# Antibody mutations against a Peptoniphilus biotin-requiring enzyme

The target is a biotin-requiring enzyme from Peptoniphilus: MKSPLPGRIEEIRFKNGERVEEGSVVLILESMKMSIPLSAEKSGRIRYFVEDQEAVLRGEKLFIIEA

The starting antibody Fv, numbered sequentially along each chain, is: VH: QVQLPESGPRLVKPSETLSLTCSVSGESITAGSYTYTWIRQHPGKGLEWIGNITADGAIAYSPSLKTRLTISIDTSKNQFYLRLNSATAADTAVYYCARYGDVFFFTGGDDSDLEVWGQGTTVTVSS VL: DIVMTQSPLSLPVTPGEPASISCRSSQSLLDYFGNNNLDWYLQKPGQSPQLLIYLASNRFSGVPDRFSGSGSGTYFTLKISRVEAEDVGVYYCMQDDDIPYTFGQGTKVEIK

Modelled complex:
């Protein structure tokens, strides 16, 4: 998933390689002082490209989910 | 009324550093959640994105320029900057700075502040 | 990198007639919220680019109603319902869905 907004990573909810289910909130993005939950679009193993509290731009890669 | 005038030397010698300043007037660079951008246009050609920066420290560069490029921000001077090392004739262009807001959080009828461009400054790199 | 391909590259028009410009992206521009991250710009002769349309279909403040945008995913269209002399210039599509952000080649609109 690419970031839909500029902001800051407020929370990383899982560890790299951990299995997540479709619809699970996997990352919280803070943008304009709002906490925006980002959910897994499919089930699989998650891998993050960003760290907690990292500032991000729109279009920056956040995570992938591998089957 | 926000304005983004560009400034800097208009002639740069090959191998030297191209340095430009964008001065933000009419609003603090830390106000809101705006992205500050450099874009260039080569003579007779289209637009090329150079890079973005936010006051919160997010930075991204065009991959083609990344090894020579630094974008930085000085919130106390209300300015952001472009440095392009080892200039060549291929860097001759009109350089624009711009500010982009995000419409996801815009809740009014007036979106006039969502995007603002500078007037552009021509930089010639003489080979 | 997402390649943005405009058509046509040159568009001579008669004032009062409609005009249409297409833009194709090499990847879908739909984001997590279901927005199409596709903007249209006009660069009038001797001026900075100005935003016309954002998120594929929203007119920017002060842009006349004769401009409209449509499309989704990988194919987008800018339409001018009745071209006026002040509409001459180069039109660009741009995506900010993926880094690096990229522009189309431009479409030069001129009065014939």
């Amino acid at each position: 998933m690419k970031s839909p907004l500029p902001g800051r990573i407020e929370e990383i909810r899982f560890k790299n390689g951990e299995r997540v289910e479709e619809g699970s909130v996997v990352l919280i993005l803070e943008s304009m002082k709002m906490s925006i939950p980002l959910s897994a679009e499919k089930s699989g193993r998650i891998r993050y490209f960003v760290e907690d509290q990292e500032a991000v731009l729109r279009g920056e890669k956040l995570f992938i989910i591998e089957a | 009324q926000v304005q983004l005038p560009e400034s800097g030397p208009r002639l740069v010698k090959p191998s030297e550093t191209l340095s430009l300043t964008c001065s933000v007037s009419g609003e603090s660079i830390t106000a809101g959640s705006y992205t500050y951008t450099w874009i260039r246009q080569h003579p007779g050609k289209g637009l090329e994105w150079i890079g973005n920066i936010t006051a919160d420290g997010a930075i991204a560069y065009s991959p083609s320029l990344k090894t020579r490029l630094t974008i930085s921000i000085d919130t106390s001077k209300n300015q952001f900057y472009l440095r392009l090392n080892s200039a060549t004739a291929a860097d001759t262009a009109v350089y624009y700075c711009a500010r982009y807001g995000d419409v996801f959080f815009f809740t009014g009828g007036d979106d006039s502040d969502l995007e603002v461009w500078g007037q552009g400054t021509t930089v010639t790199v003489s080979s | 990198d997402i390649v943005m391909t405009q058509s046509p590259l040159s568009l001579p028009v008669t004032p009062g007639e409609p005009a249409s410009i297409s833009c194709r992206s090499s990847q879908s521009l739909l984001d997590y919220f279901g927005n199409n991250n596709l903007d249209w710009y006009l660069q009038k002769p001797g001026q900075s680019p100005q935003l016309l349309i954002y998120l594929a279909s929203n007119r920017f403040s002060g842009v006349p109603d004769r401009f409209s945008g449509s499309g989704s995913g990988t194919y987008f269209t800018l339409k001018i319902s009745r071209v006026e002399a002040e509409d001459v210039g180069v039109y660009y599509c741009m995506q900010d869905d993926d880094i690096p952000y990229t522009f189309g080649q431009g479409t030069k609109v001129e009065i014939k």

All structures and binding effects described here are predicted by computation, and none has been measured.

## The light-chain loops

The first mutant combines light-chain D98E and I99L in CDR-L3, and it probably binds more tightly than the starting design. Light-chain E98 lies against target K2, as the aspartate did. Light-chain L99 keeps target G59 and E60, loses L57 and adds a backbone-to-backbone hydrogen bond with G59. Leucine's different branching may seat the loop better, but neither mutation can be credited alone. This mutant becomes the reference, the best design so far and the base for further mutations.

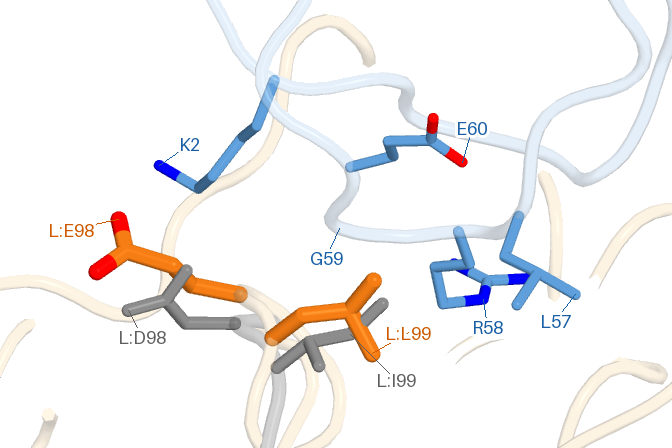
Light-chain D98E and I99L, with old side chains in gray, new ones in orange and target K2, L57, R58, G59 and E60 in blue. In every panel, a dashed line is a polar contact in that particular model; the discussion ignores those that don't recur across predictions.

With light-chain F33E in CDR-L1 and E98Q in CDR-L3, predicted binding strength is far lower than for the reference. Light-chain F33 originally rests on target P4 and L5, and light-chain E98 on target K2. The mutant cannot be placed reliably, so its contacts are unknown. A charge facing nonpolar proline and leucine is a plausible cost, though the two effects cannot be separated.

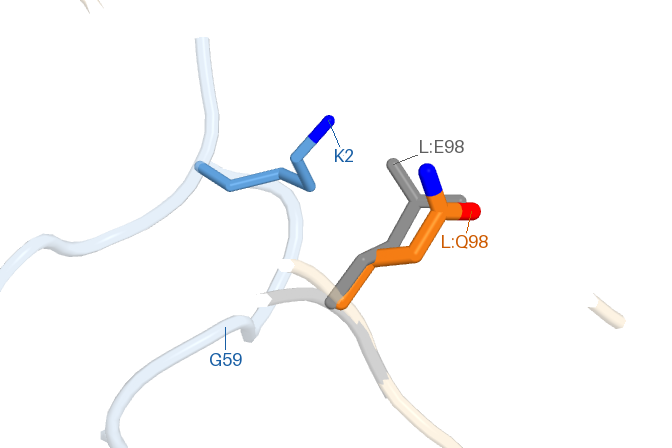
Light-chain E98Q beside target K2 and G59.

Modelling places light-chain N37F, in CDR-L1, far below the reference. The asparagine hydrogen-bonds to target R58, whereas phenylalanine only leans against it. Nearby, light-chain Y32 trades target P4 and L38 for E41, and light-chain F33 loses target L5. The bulky ring seems both to remove a polar partner for the arginine and to disturb its own loop.

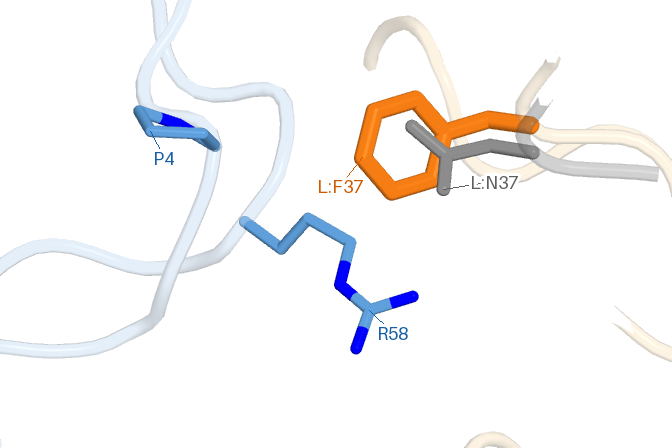
Light-chain N37F with target P4 and R58.

Light-chain Y101E, in CDR-L3, is predicted to be detrimental to binding. The tyrosine lies along target R58 and hydrogen-bonds to its backbone. Glutamate makes no lasting contact, and light-chain D96 also loses touch with that arginine. An opposite charge apparently cannot replace the ring's reach and surface.

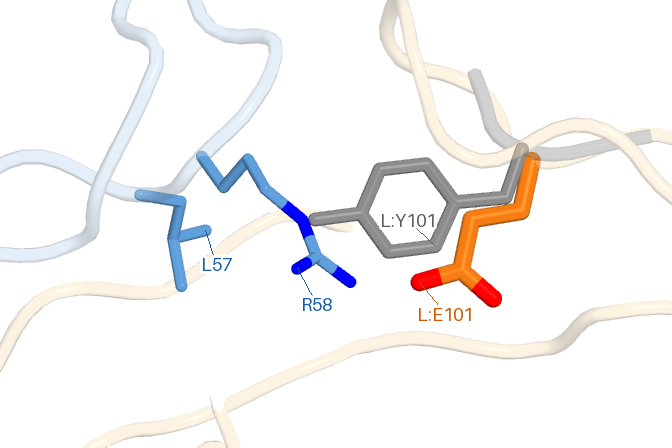
Light-chain Y101E near target L57 and R58.

The light-chain Y32S mutant, in CDR-L1, shows greatly reduced binding in the prediction. The tyrosine covers target M1, P4 and L38 and hydrogen-bonds to the backbone of P37 and S39. Serine offers only a hydrogen bond to target E41, and light-chain F33 loses target L5. Serine is probably too small to span this surface, and new heavy-chain contacts with target M32 and I36 do not compensate.

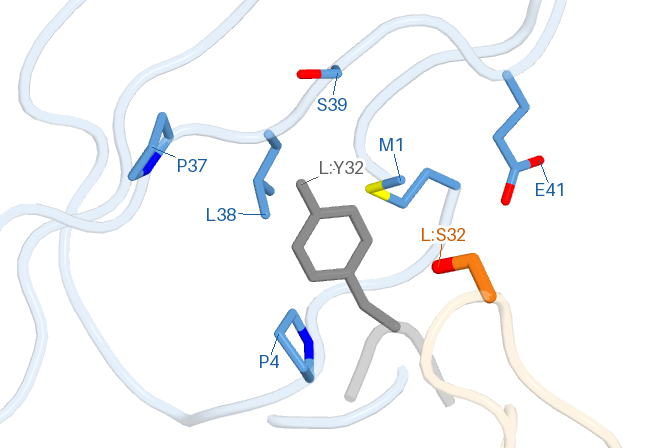
Light-chain Y32S among target M1, P4, P37, L38, S39 and E41.

## CDR-L3 beside target R58 and K2

For light-chain D96E, the predicted binding outlook is about neutral, and the reference stays. The aspartate sits against target R58, while the longer glutamate only grazes it. Extending the same charge by one carbon seems to offer nothing here.

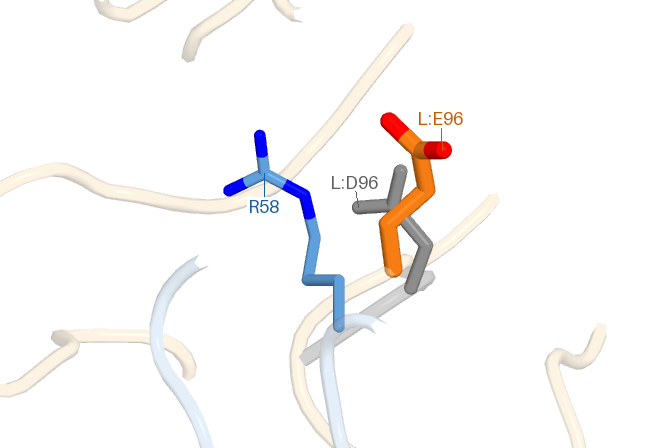
Light-chain D96E next to target R58.

Light-chain D96L is expected to leave the antibody binding more tightly, and it joins the reference. Where aspartate rests on target R58, leucine merely brushes R58 and G59, so the contacts do not explain the gain. One possibility is that this site prefers a nonpolar side chain, since either acid would pay to shed its water.

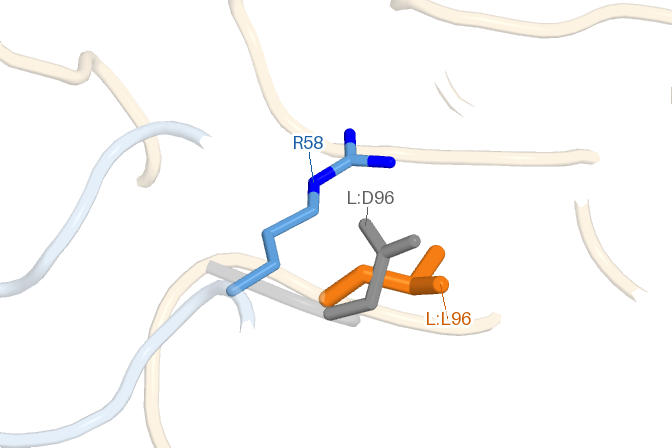
Light-chain D96L next to target R58.

Predicted binding strength for light-chain Y101F is roughly level with the reference, which keeps its tyrosine. Phenylalanine still lies on target R58 but has no hydroxyl to bond to its backbone. Meanwhile, light-chain L96 gains a backbone hydrogen bond with that arginine, which may offset the loss.

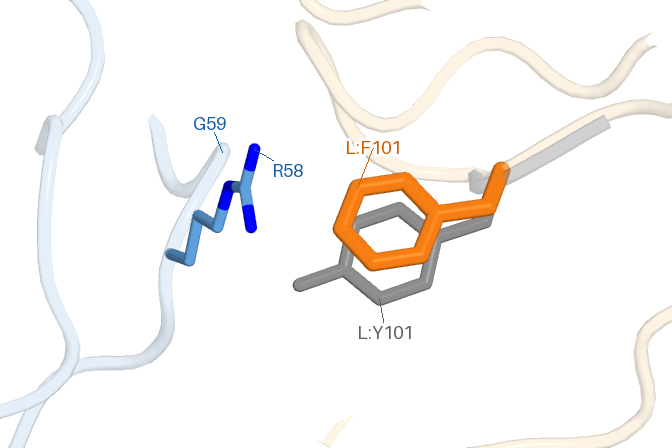
Light-chain Y101F with target R58 and G59.

The computation puts light-chain D97W far below the reference. Aspartate forms a salt bridge with target K2, and tryptophan replaces it with uncharged packing. Light-chain Y32 also loses target P4, L38 and its bond to the S39 backbone, although light-chain F33 picks up target L38. Both the missing charge pair and the disturbance of CDR-L1 may contribute.

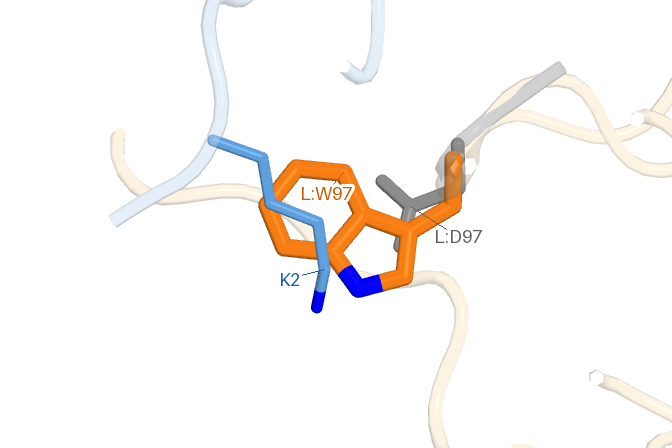
Light-chain D97W beside target K2.

## Across the target's N-terminal segment and R58 loop

Light-chain F33L, in CDR-L1, is predicted to benefit binding and is carried into the reference. Leucine keeps the phenylalanine's contacts with target P4 and L5 but not I36, and light-chain Y32 loses target P4. These losses do not explain an improvement, though a smaller nonpolar side chain may fit the patch more comfortably.

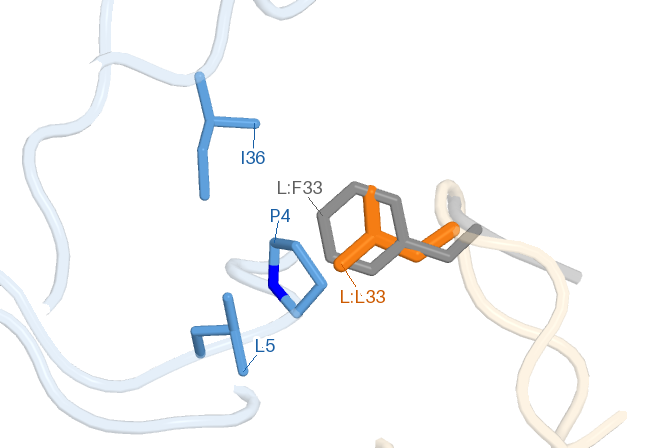
Light-chain F33L with target P4, L5 and I36.

The mutant pairing heavy-chain G57Q in CDR-H2 with light-chain Y101K shows sharply reduced predicted binding. Heavy-chain position 57 only skims target A55, before and after. The lysine loses the tyrosine's packing and hydrogen bond at target R58 and finds no stable partner, while light-chain L99 loses target E60. A positive charge near arginine is the likelier culprit, but the pair does not isolate it.

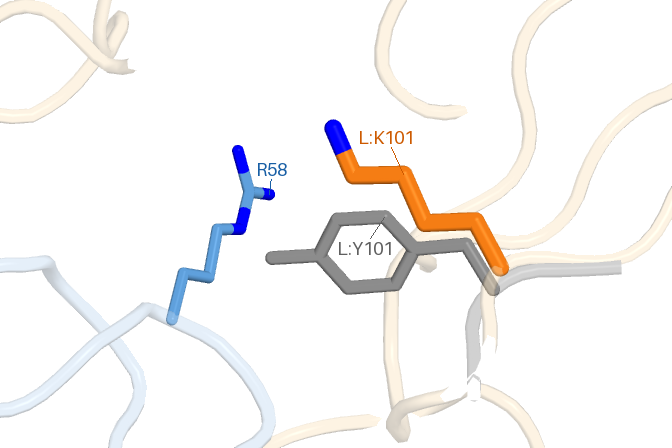
Light-chain Y101K near target R58.

The computed binding outlook for light-chain N37D is positive, and this mutant becomes the reference. The asparagine's hydrogen bond to target R58 gives way to a salt bridge and close packing, and light-chain L96 gains a backbone hydrogen bond with the same arginine. Aspartate adds a complementary charge with almost no change in size, which probably explains why it suits a site where phenylalanine does not.

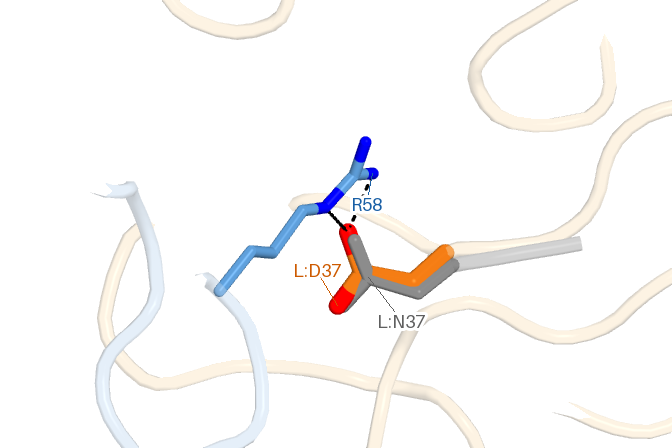
Light-chain N37D beside target R58.

Light-chain D97Q is expected to leave the antibody binding less tightly than the reference. The salt bridge to target K2 is replaced by glancing contact with K2 and G59, and light-chain L96 loses its backbone hydrogen bond with target R58. Since both glutamine and tryptophan fall short here, the negative charge itself appears to matter.

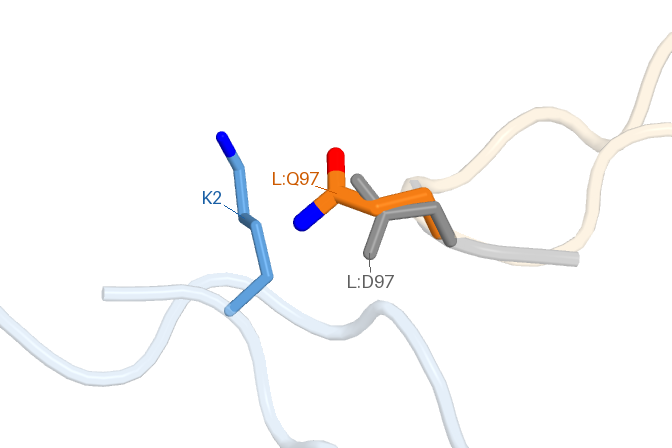
Light-chain D97Q beside target K2.

Modelled binding strength for light-chain Y32K is far lower than for the reference. Lysine keeps target M1 and forms a salt bridge with E41, but gives up L38 and the backbone bonds to P37 and S39. Heavy-chain CDR-H3 contacts also shift. As with serine, reaching target E41 seems a poor exchange for the tyrosine's hold on the strand.

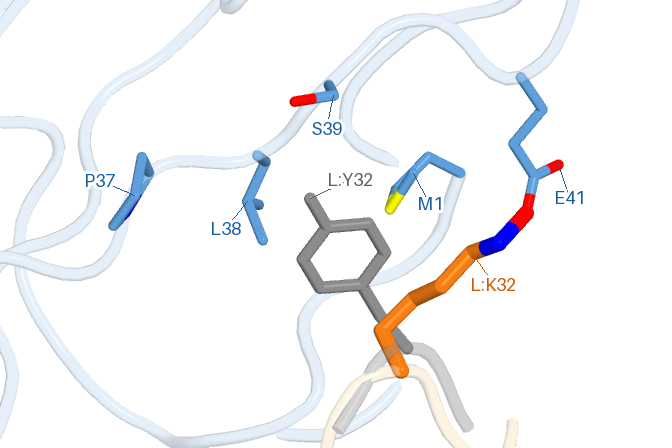
Light-chain Y32K among target M1, P37, L38, S39 and E41.

Light-chain Y101F, now made in a reference carrying light-chain L33 and D37, is predicted to fall below that reference. Again the ring stays on target R58 and the backbone hydrogen bond goes. This time heavy-chain D102 also loses target P6 and its salt bridge with R58, while heavy-chain F104 and F105 gain nonpolar contacts. The light-chain L96 bond that may have compensated earlier is already present, which could be why the same mutation now carries a cost.

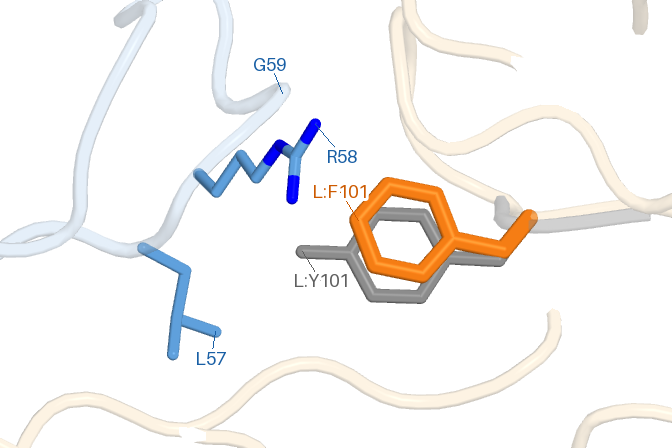
Light-chain Y101F with target L57, R58 and G59.

## The heavy-chain loops

Heavy-chain I59Y, in CDR-H2, is predicted to harm binding. Both side chains make only faint contact with target L57, so the effect looks indirect. Heavy-chain S33 loses target M32, and heavy-chain D102 loses target P6 and the R58 salt bridge. The larger ring may shift neighbouring loops, at a cost that new packing by heavy-chain F104 and F105 does not repay.

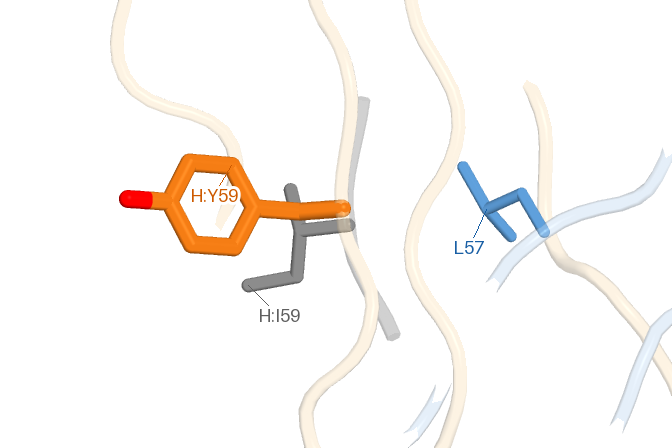
Heavy-chain I59Y near target L57.

The heavy-chain Y100G mutant, in CDR-H3, shows much weaker computed binding. Tyrosine scarcely reaches target R58, and glycine has no steady contact. The loop's contacts rearrange: heavy-chain D110 and D111 take over target R58 and P6, respectively, from heavy-chain D102, while heavy-chain S33 loses target M32. The tyrosine probably supports the loop's shape in a way that flexible glycine cannot.

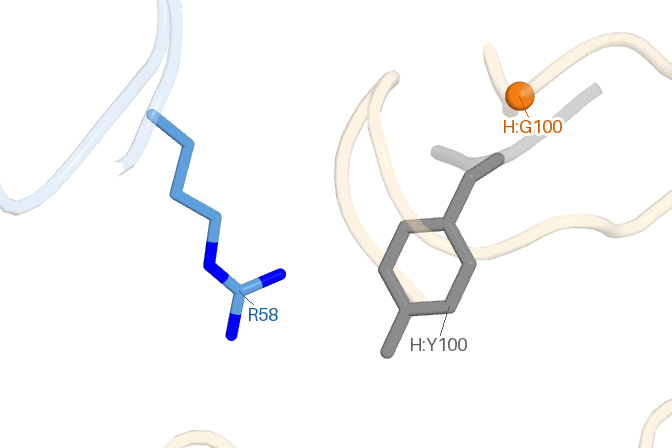
Heavy-chain Y100G near target R58.

## The whole interface

The best design carries light-chain F33L, N37D, D96L, D98E and I99L with an unchanged heavy chain, and it is predicted to bind far better than the start. Its sequence is: VH: QVQLPESGPRLVKPSETLSLTCSVSGESITAGSYTYTWIRQHPGKGLEWIGNITADGAIAYSPSLKTRLTISIDTSKNQFYLRLNSATAADTAVYYCARYGDVFFFTGGDDSDLEVWGQGTTVTVSS VL: DIVMTQSPLSLPVTPGEPASISCRSSQSLLDYLGNNDLDWYLQKPGQSPQLLIYLASNRFSGVPDRFSGSGSGTYFTLKISRVEAEDVGVYYCMQLDELPYTFGQGTKVEIK

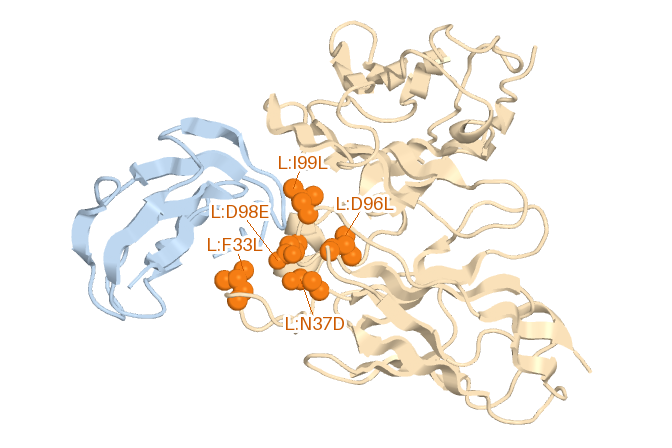
The final complex, with the target in pale blue, the antibody in pale orange and the side chains that differ from the start as orange spheres.

The predictions favor a binder that surrounds target R58 with well-placed partners: aspartates at light-chain 37 and heavy-chain 102 for its charge, and tyrosine at light-chain 101 for packing and a backbone hydrogen bond. Acid is not welcome everywhere nearby, since leucine does better at light-chain 96 and glutamate does worse at light-chain 101. Target K2 calls for a negative charge at light-chain 97. Light-chain E98 and L99, facing target K2 and G59, are supported only as a pair.

On the less polar surface, the predictions favor tyrosine at light-chain 32, lying along the target's P37 to S39 strand, and leucine at light-chain 33 against target P4 and L5. They argue against trading light-chain Y32 for serine or lysine, adding large rings at light-chain 37, light-chain 97 or heavy-chain 59, and removing the side chain of heavy-chain Y100, however little of the target it touches.